Mutating a minibinder against a Selenomonas DUF2922 family protein

A phenylalanine, the first of an adjacent pair, sits in a loop just past a helix in the target, a DUF2922 family protein from Selenomonas sp. That loop, the helix and a nearby strand framed the site examined here.

Target sequence: MKTTLIIVLNLANGKTKDLSISALRADLTAEEVEKAVSKIVSTKFFLIDNAEVTGCKKAFFRTVEEKAILA

Starting minibinder, 92 residues: SEKRLYEALAALASIVRALFPNVRVEFAREGEDVVVIDQDENGNLRFRRRPLKKKDKLKNGLLMRIVDDDGEREADGDLAFLGRQMLKRLDQ

Co-folded model of the target and the binder:
Amino acid sequence: MKTTLIIVLNLANGKTKDLSISALRADLTAEEVEKAVSKIVSTKFFLIDNAEVTGCKKAFFRTVEEKAILA
Amino acid sequence: SEKRLYEALAALASIVRALFPNVRVEFAREGEDVVVIDQDENGNLRFRRRPLKKKDKLKNGLLMRIVDDDGEREADGDLAFLGRQMLKRLDQ
């Protein structure tokens, strides 16, 4: 089973940027994700498509599970 | 400047530590030593340097890698992307 964190960032140019982050801690909480997103926004070191990151539109976990079914 | 670079790397490392357990971040620009960011026994960030090796493959003049106990890996693609955006900002 694989879990991916998807973070959708708002940009000052009206566009969004999706970040996919994998290999996460098993015990990662929503609070910890919020802290990480806040750091992305607050540091002001990140320009994406020549625009400041202004916030987070949404963030969610996506889990993929593969179950074998014999032929 | 060097000072702004380390401030940016500390910010990036803080993001990585919030999301990943017990990892080391490695960062280098072309022709420079690798900056290794990990944590001491108290969990405080520690910055170290090591020589760039022939095995260290740079992508677009940048090495950025997340290393855990299970082995080496390149940074998660989107975390490497953030590192590159950071560099663009520093260069203006």
């Amino acid at each position: 089973m694989k879990t991916t964190l998807i973070i959708v960032l708002n940009l000052a140019n009206g566009k969004t940027k999706d970040l996919s982050i994998s290999a996460l801690r098993a015990d990662l909480t929503a609070e910890e994700v919020e802290k990480a997103v806040s750091k992305i926004v607050s540091t002001k070191f990140f320009l994406i498509d020549n625009a400041e990151v202004t916030g987070c539109k949404k963030a969610f976990f996506r889990t993929v599970e593969e179950k074998a079914i014999l032929a | 400047s060097e000072k702004r670079l380390y401030e940016a790397l500390a910010a990036l490392a803080s993001i990585v530590r919030a999301l990943f357990p017990n990892v080391r971040v490695e960062f280098a620009r072309e022709g420079e030593d690798v900056v290794v960011i990990d944590q001491d026994e108290n969990g405080n960030l520690r910055f170290r340097r090591r020589p760039l090796k022939k095995k260290d493959k740079l992508k677009n003049g940048l090495l950025m890698r997340i290393v855990d106990d299970d082995g080496e890996r390149e940074a998660d693609g989107d975390l490497a992307f953030l590192g590159r955006q950071m560099l663009k900002r520093l260069d203006q």

All structures and binding effects below were predicted by computation, and none was measured. Each step was compared with the reference, the best design up to that point.

Step 1. Q85N shortened an amide side chain in binder helix 2. The starting design had no reliable placement on the target, so Gln85 had no assignable partners. With Q85N installed, the design was predicted to be a roughly equivalent binder. It still lacked a settled position, and the mutation was dropped.

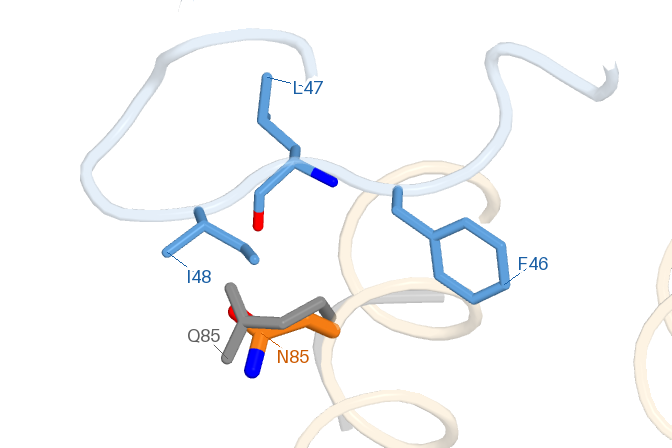
Q85N near target Phe46, Leu47 and Ile48, with the old side chain gray, the new one orange and target residues blue. Here and below, any dashes link polar atoms that lie close in one sampled model; the text follows the consensus of the predictions, so the two can differ.

Step 2. L90Y put an aromatic ring in helix 2 in place of Leu90, whose contacts were likewise undefined. This seemed to leave predicted affinity about where it was. No dependable binding mode emerged, and the starting design remained the reference.

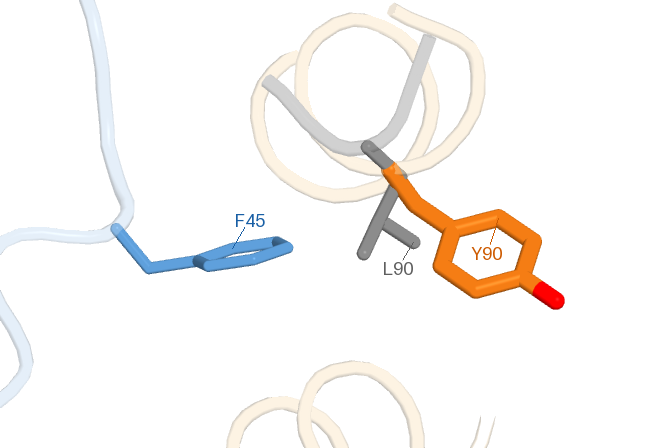
L90Y beside target Phe45.

Step 3. A11R+D78H added a positive charge to helix 1 and removed a negative one from helix 2, at positions with no established partners. Following these mutations, the modelled complex showed essentially unchanged binding. Binder Arg11 grazed target Thr43 and Phe45, while His78 lay against target Ser20 and hydrogen-bonded to its backbone. These contacts brought no clear advantage, and neither mutation was kept.

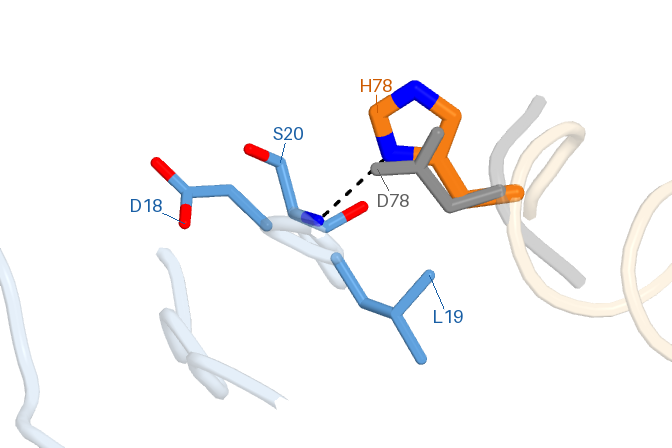
D78H with target Asp18, Leu19 and Ser20.

Step 4. E7P+G83A replaced Glu7 in helix 1 and Gly83 in helix 2, neither with defined contacts. Where both were made, predicted affinity climbed, and the variant became the reference. The binder now had a credible placement, with Pro7 brushing target Phe45 and Ala83 making no lasting contact. Alanine favors helices more than glycine does, so an effect on the binder's fold was plausible, but neither mutation was tested alone.

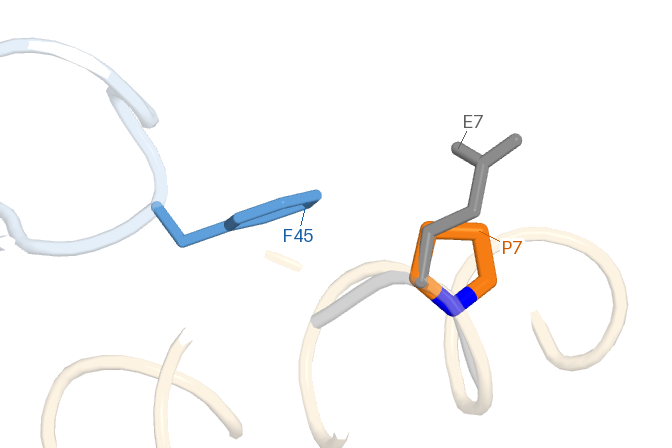
E7P beside target Phe45.

Step 5. F20Q changed a residue in the loop after helix 1, where the ring had rested on target Ile21, Ala23 and Leu24. With F20Q installed, the design was predicted to be a far superior binder and was carried forward. Gln20 hydrogen-bonded to the backbone of target Ser22, and the backbones of binder Ala18 and Leu19 gained hydrogen bonds to target Arg25. The slimmer, polar side chain probably let the chains pair up, outweighing packing lost at target Ala36 and Phe45.

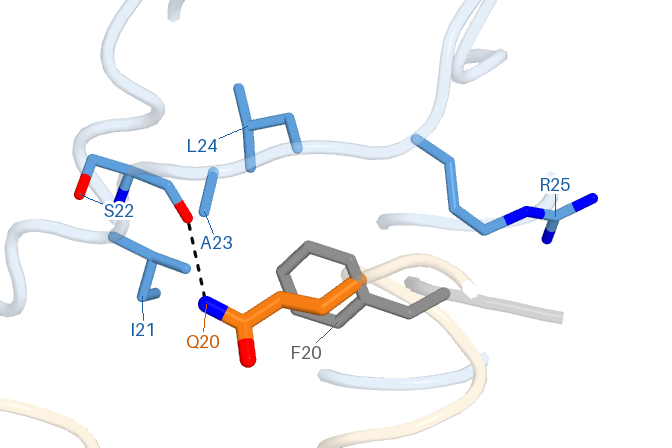
F20Q with the target stretch from Ile21 to Arg25.

Step 6. A11H+S14Y enlarged two helix 1 residues: Ala11 had sat against target Thr43 and Phe45, and Ser14 had just reached target Lys39. The pair appeared to leave computed affinity lower and was discarded. His11 kept alanine's partners and both new rings met target Lys39, but binder Pro7 lost contact with target Phe45. The added bulk may have displaced the helix.

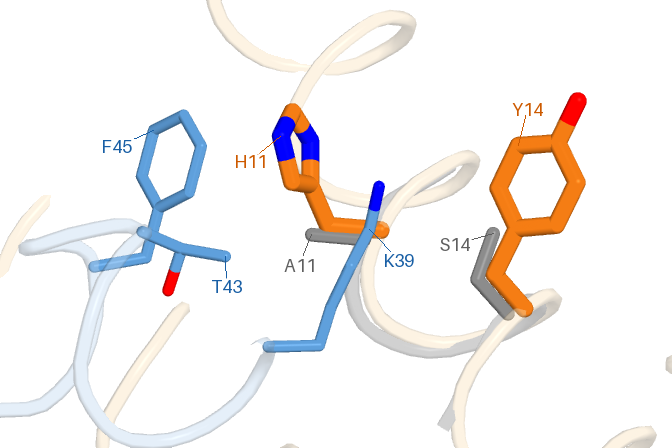
A11H+S14Y with target Lys39, Thr43 and Phe45.

Step 7. L19V trimmed binder Leu19, at the end of helix 1, which had nestled among target Ile21, Leu28, Val33 and Ala36. Following L19V, the modelled complex showed impaired binding. Val19 kept the backbone hydrogen bond to target Arg25 but packed only against target Leu28. Valine was probably too short for this hydrophobic pocket, and leucine stayed.

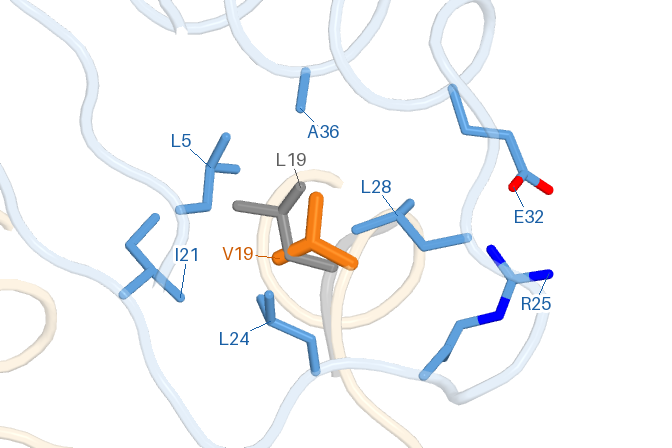
L19V among target residues including Ile21, Arg25, Leu28 and Ala36.

Step 8. R73V replaced an arginine in binder strand 5 that had only skimmed target Ala23. Where R73V was made, predicted affinity fell steeply, and the mutation was rejected. Val73 had no persistent partner, and distant contacts disappeared, including the salt bridge from binder Arg89 to target Glu52. Arg73's faint contact did not explain so large a loss; it may have helped shape or orient the binder.

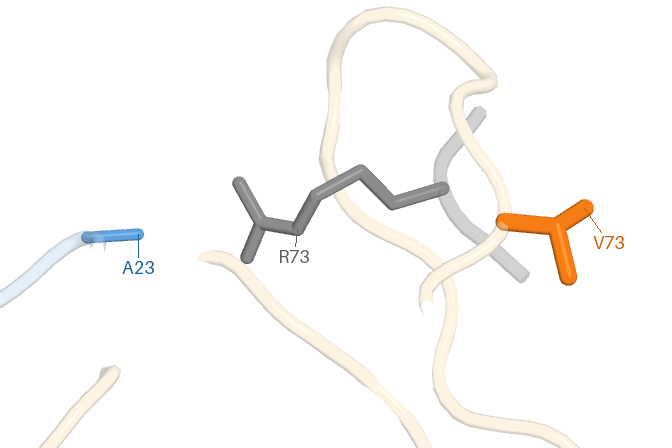
R73V beside target Ala23.

Step 9. A8R lengthened a helix 1 residue that had leaned on target Phe45. With A8R installed, the design was a superior binder in the predictions and became the reference. Arg8 still met that ring, binder Ile15 gained packing on target Ala36, and binder Arg73 settled onto target Ala23, although binder Ala11 left target Thr43. Arginine's long aliphatic stem may have covered the ring better than a methyl group.

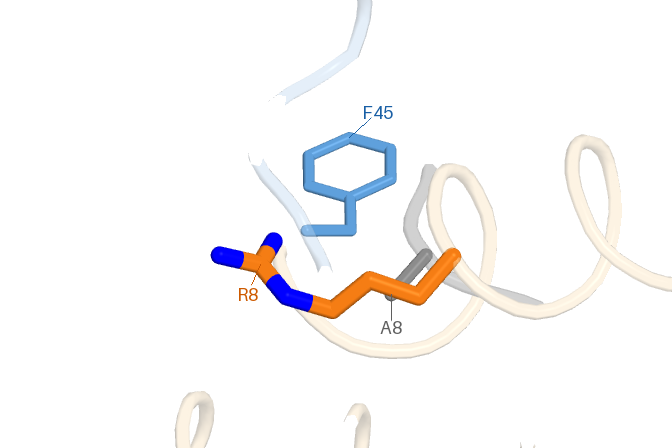
A8R beside target Phe45.

Step 10. R8A+R17F+A18P altered helix 1, where Arg8 had covered target Phe45, Arg17 had grazed target Arg25, and the Ala18 backbone had hydrogen-bonded to that same arginine. The combination seemed to leave predicted affinity far lower and was dropped. The binder could no longer be placed reliably. Proline may have distorted the helix end, but its effect could not be separated from reversing A8R or adding Phe17.

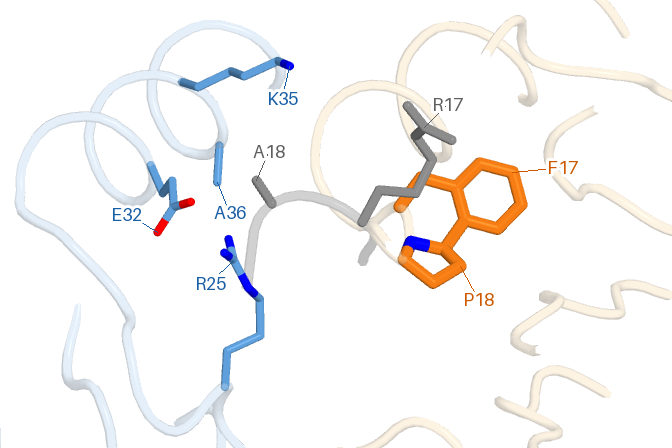
R17F+A18P laid onto the reference's pose, with target Arg25, Glu32, Lys35 and Ala36.

Step 11. R17A alone removed the binder side chain that had lightly touched target Arg25. Following R17A, the modelled complex showed greatly impaired binding, and the reference stood. Ala17 kept the light touch, but binder Leu12, Ile15 and Arg73 came away from target Phe46, Ala36 and Ala23, respectively. New contacts to target Lys39 and Lys44 suggested a shifted interface, which nothing at position 17 explained.

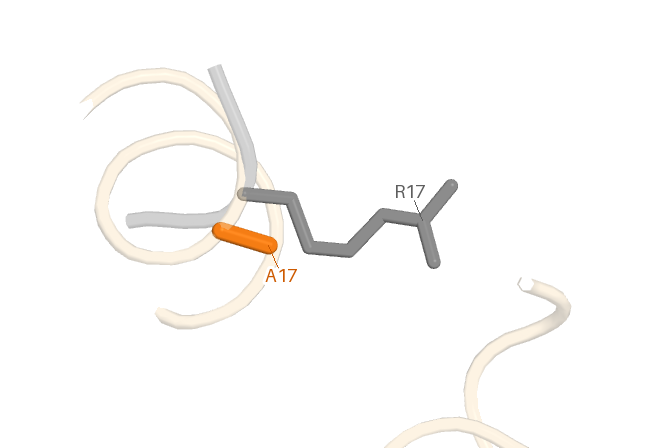
R17A, with no target residue near enough to be drawn.

Step 12. R8F+P21D+R73K changed binder residues that had rested on target Phe45, Arg25 and Ala23, respectively. Where these were made, computed affinity dropped sharply, and none was kept. Phe8 and the loop residue Asp21 retained their partners, and Asp21 added a backbone hydrogen bond with target Ala23. Lys73 made no lasting contact, however, and helix 1 lost packing on target Ile21 and Ala36. Those losses probably outweighed the gains, though no single mutation could be blamed.

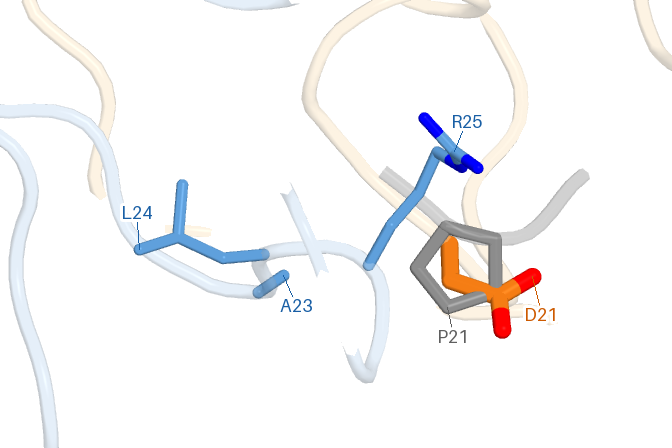
P21D with target Ala23, Leu24 and Arg25.

Step 13. A18L+M86I replaced binder Ala18, whose backbone had bonded to target Arg25, and Met86 of helix 2, which had lain against target Phe46. With both installed, the design was predicted to be a far inferior binder and was set aside. Leu18 reached target Leu28, Glu32 and Ala36, and Ile86 still met Phe46, but binder Ala11 and Leu12 lost the target's phenylalanines. Either mutation could have pushed helix 1 out of position.

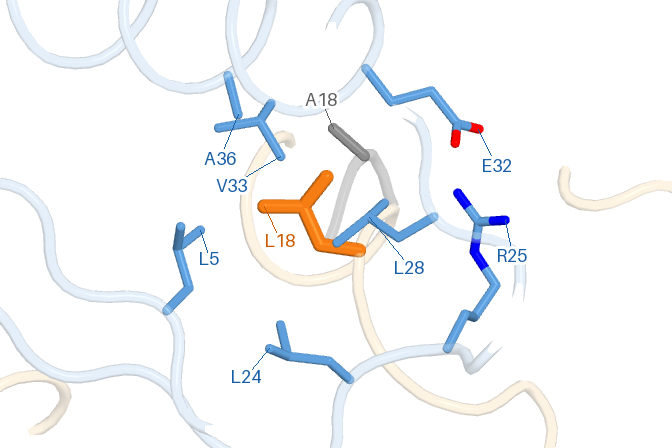
A18L among target residues including Arg25, Leu28, Glu32 and Ala36.

Step 14. L82I moved the branch point of a helix 2 side chain that had fitted against target Leu19, Ile40 and Phe46. This appeared to leave predicted affinity much lower, so leucine was retained. Ile82 no longer reached target Ile40, and packing by binder Leu12, Ile15 and Leu19 loosened too. The pocket apparently depended on shape as well as hydrophobicity.

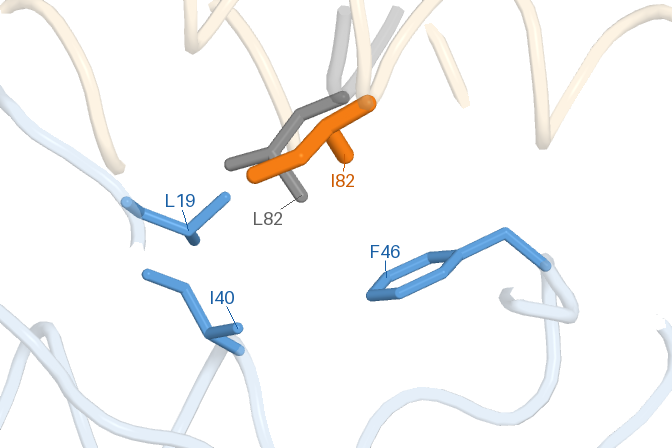
L82I with target Leu19, Ile40 and Phe46.

Step 15. R8I+M86K replaced binder residues that had covered target Phe45 and Phe46, respectively. Following the pair, the modelled complex showed severely impaired binding, and both were discarded. No trustworthy binding mode remained. Burying a charged lysine against the target's aromatic ring was a plausible cause, although Ile8 may have contributed.

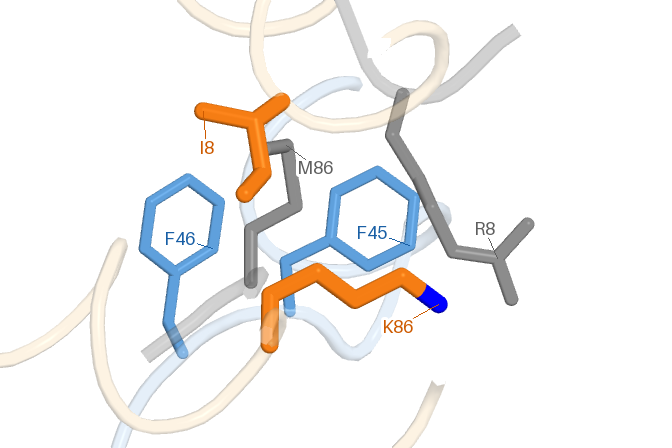
R8I+M86K with target Phe45 and Phe46.

Step 16. A18L+R73K changed binder Ala18, backbone-bonded to target Arg25, and Arg73, which had rested on target Ala23. Where both were made, predicted affinity declined, and the reference stood. Leu18 lay against target Lys35, Ala36 and Lys39 without the Arg25 bond, while Lys73 again found no steady partner. Lost packing on target Phe46 and Ile21 may have added to the cost.

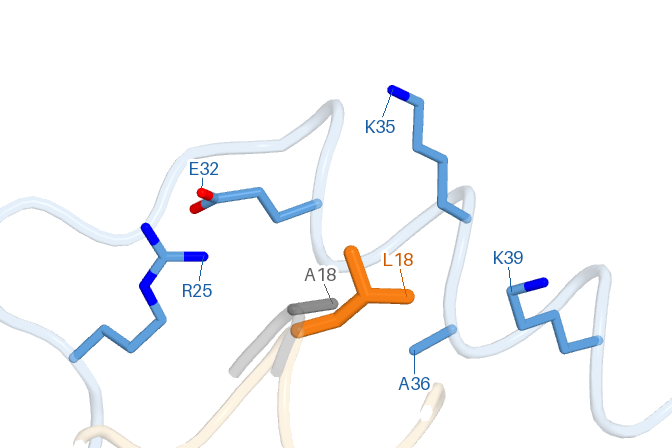
A18L with target Arg25, Glu32, Lys35, Ala36 and Lys39.

Step 17. R17A+A18L+G77N altered the two helix 1 residues beside target Arg25, along with Gly77 in helix 2, which had no stable contact. With all three installed, the design was predicted to be a superior binder and became the reference. Leu18 kept the backbone bond to target Arg25 while packing against target Glu32, Lys35 and Ala36, and binder Gln20 and Asp76 closed onto target Ile21. Ala17 still only grazed the target, and Asn77 made no steady contact. Since R17A alone and the other A18L combinations had fared poorly, the gain probably depended on context, perhaps through Asn77 adjusting the start of helix 2.

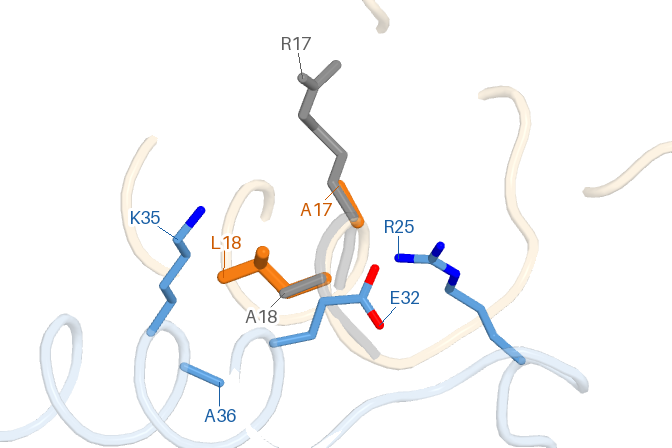
R17A+A18L with target Arg25, Glu32, Lys35 and Ala36.

Step 18. R89L replaced a helix 2 arginine that had formed a salt bridge with target Glu52, hydrogen-bonded to the target's Lys44 backbone and lain along its Phe45 and Leu47. The mutation seemed to leave computed affinity far lower and was rejected. Leu89 touched target Phe45, Phe46 and Leu47 but could make neither polar interaction. Hydrophobic contact apparently could not substitute for the guanidinium group.

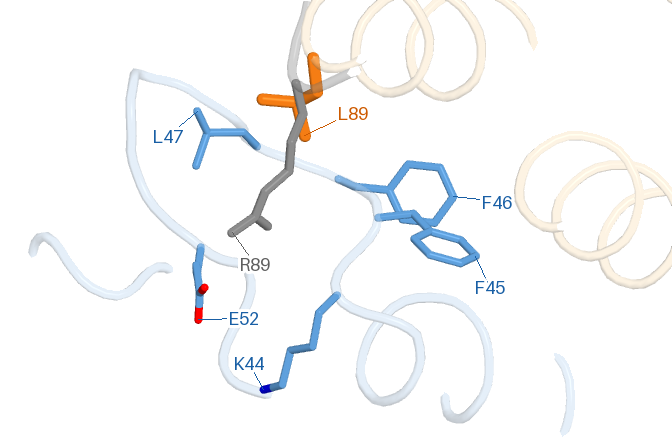
R89L with target Lys44, Phe45, Phe46, Leu47 and Glu52.

The best design came from step 17 and carried E7P+A8R+R17A+A18L+F20Q+G77N+G83A. Its interface was modelled with confidence, and its predicted binding was far better than that of the start.

Final sequence: SEKRLYPRLAALASIVALLQPNVRVEFAREGEDVVVIDQDENGNLRFRRRPLKKKDKLKNGLLMRIVDDDGEREADNDLAFLARQMLKRLDQ

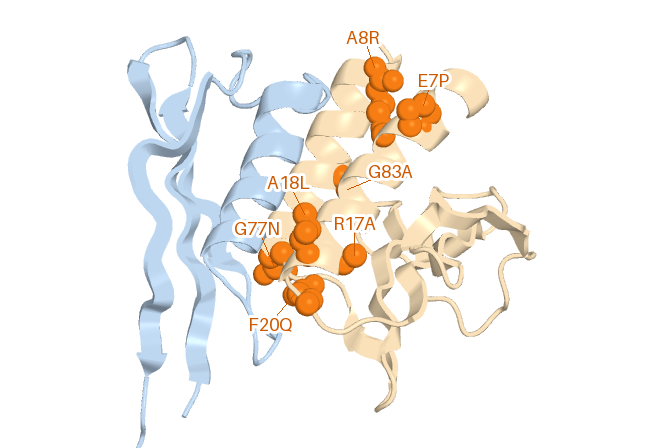
The whole final complex, with the target pale blue, the binder pale orange and side chains that differ from the start as orange spheres.

Overall, the predictions favored two helices presenting closely fitted hydrophobic side chains. Binder Leu19 filled the pocket around target Ile21, Leu28 and Val33, and binder Leu82 spanned target Leu19, Ile40 and Phe46. Binder Arg8 and Ala11 covered target Phe45, while binder Leu12 and Met86 covered target Phe46. Around this core, the predictions favored polar anchors: binder Gln20 at the backbone of target Ser22, backbone bonds from binder positions 18 and 19 to target Arg25, and binder Arg89 at target Glu52. Arginine was also preferred at binder position 73, despite its modest contact.

The predictions disfavored beta-branched replacements for binder Leu19 and Leu82, and aliphatic replacements for Arg73 and Arg89. Rings at binder positions 11 and 14, proline at 18 and lysine at 86 also looked worth avoiding, though each was tried only in combination. Ala17 and Leu18 were favored only as a set with Asn77.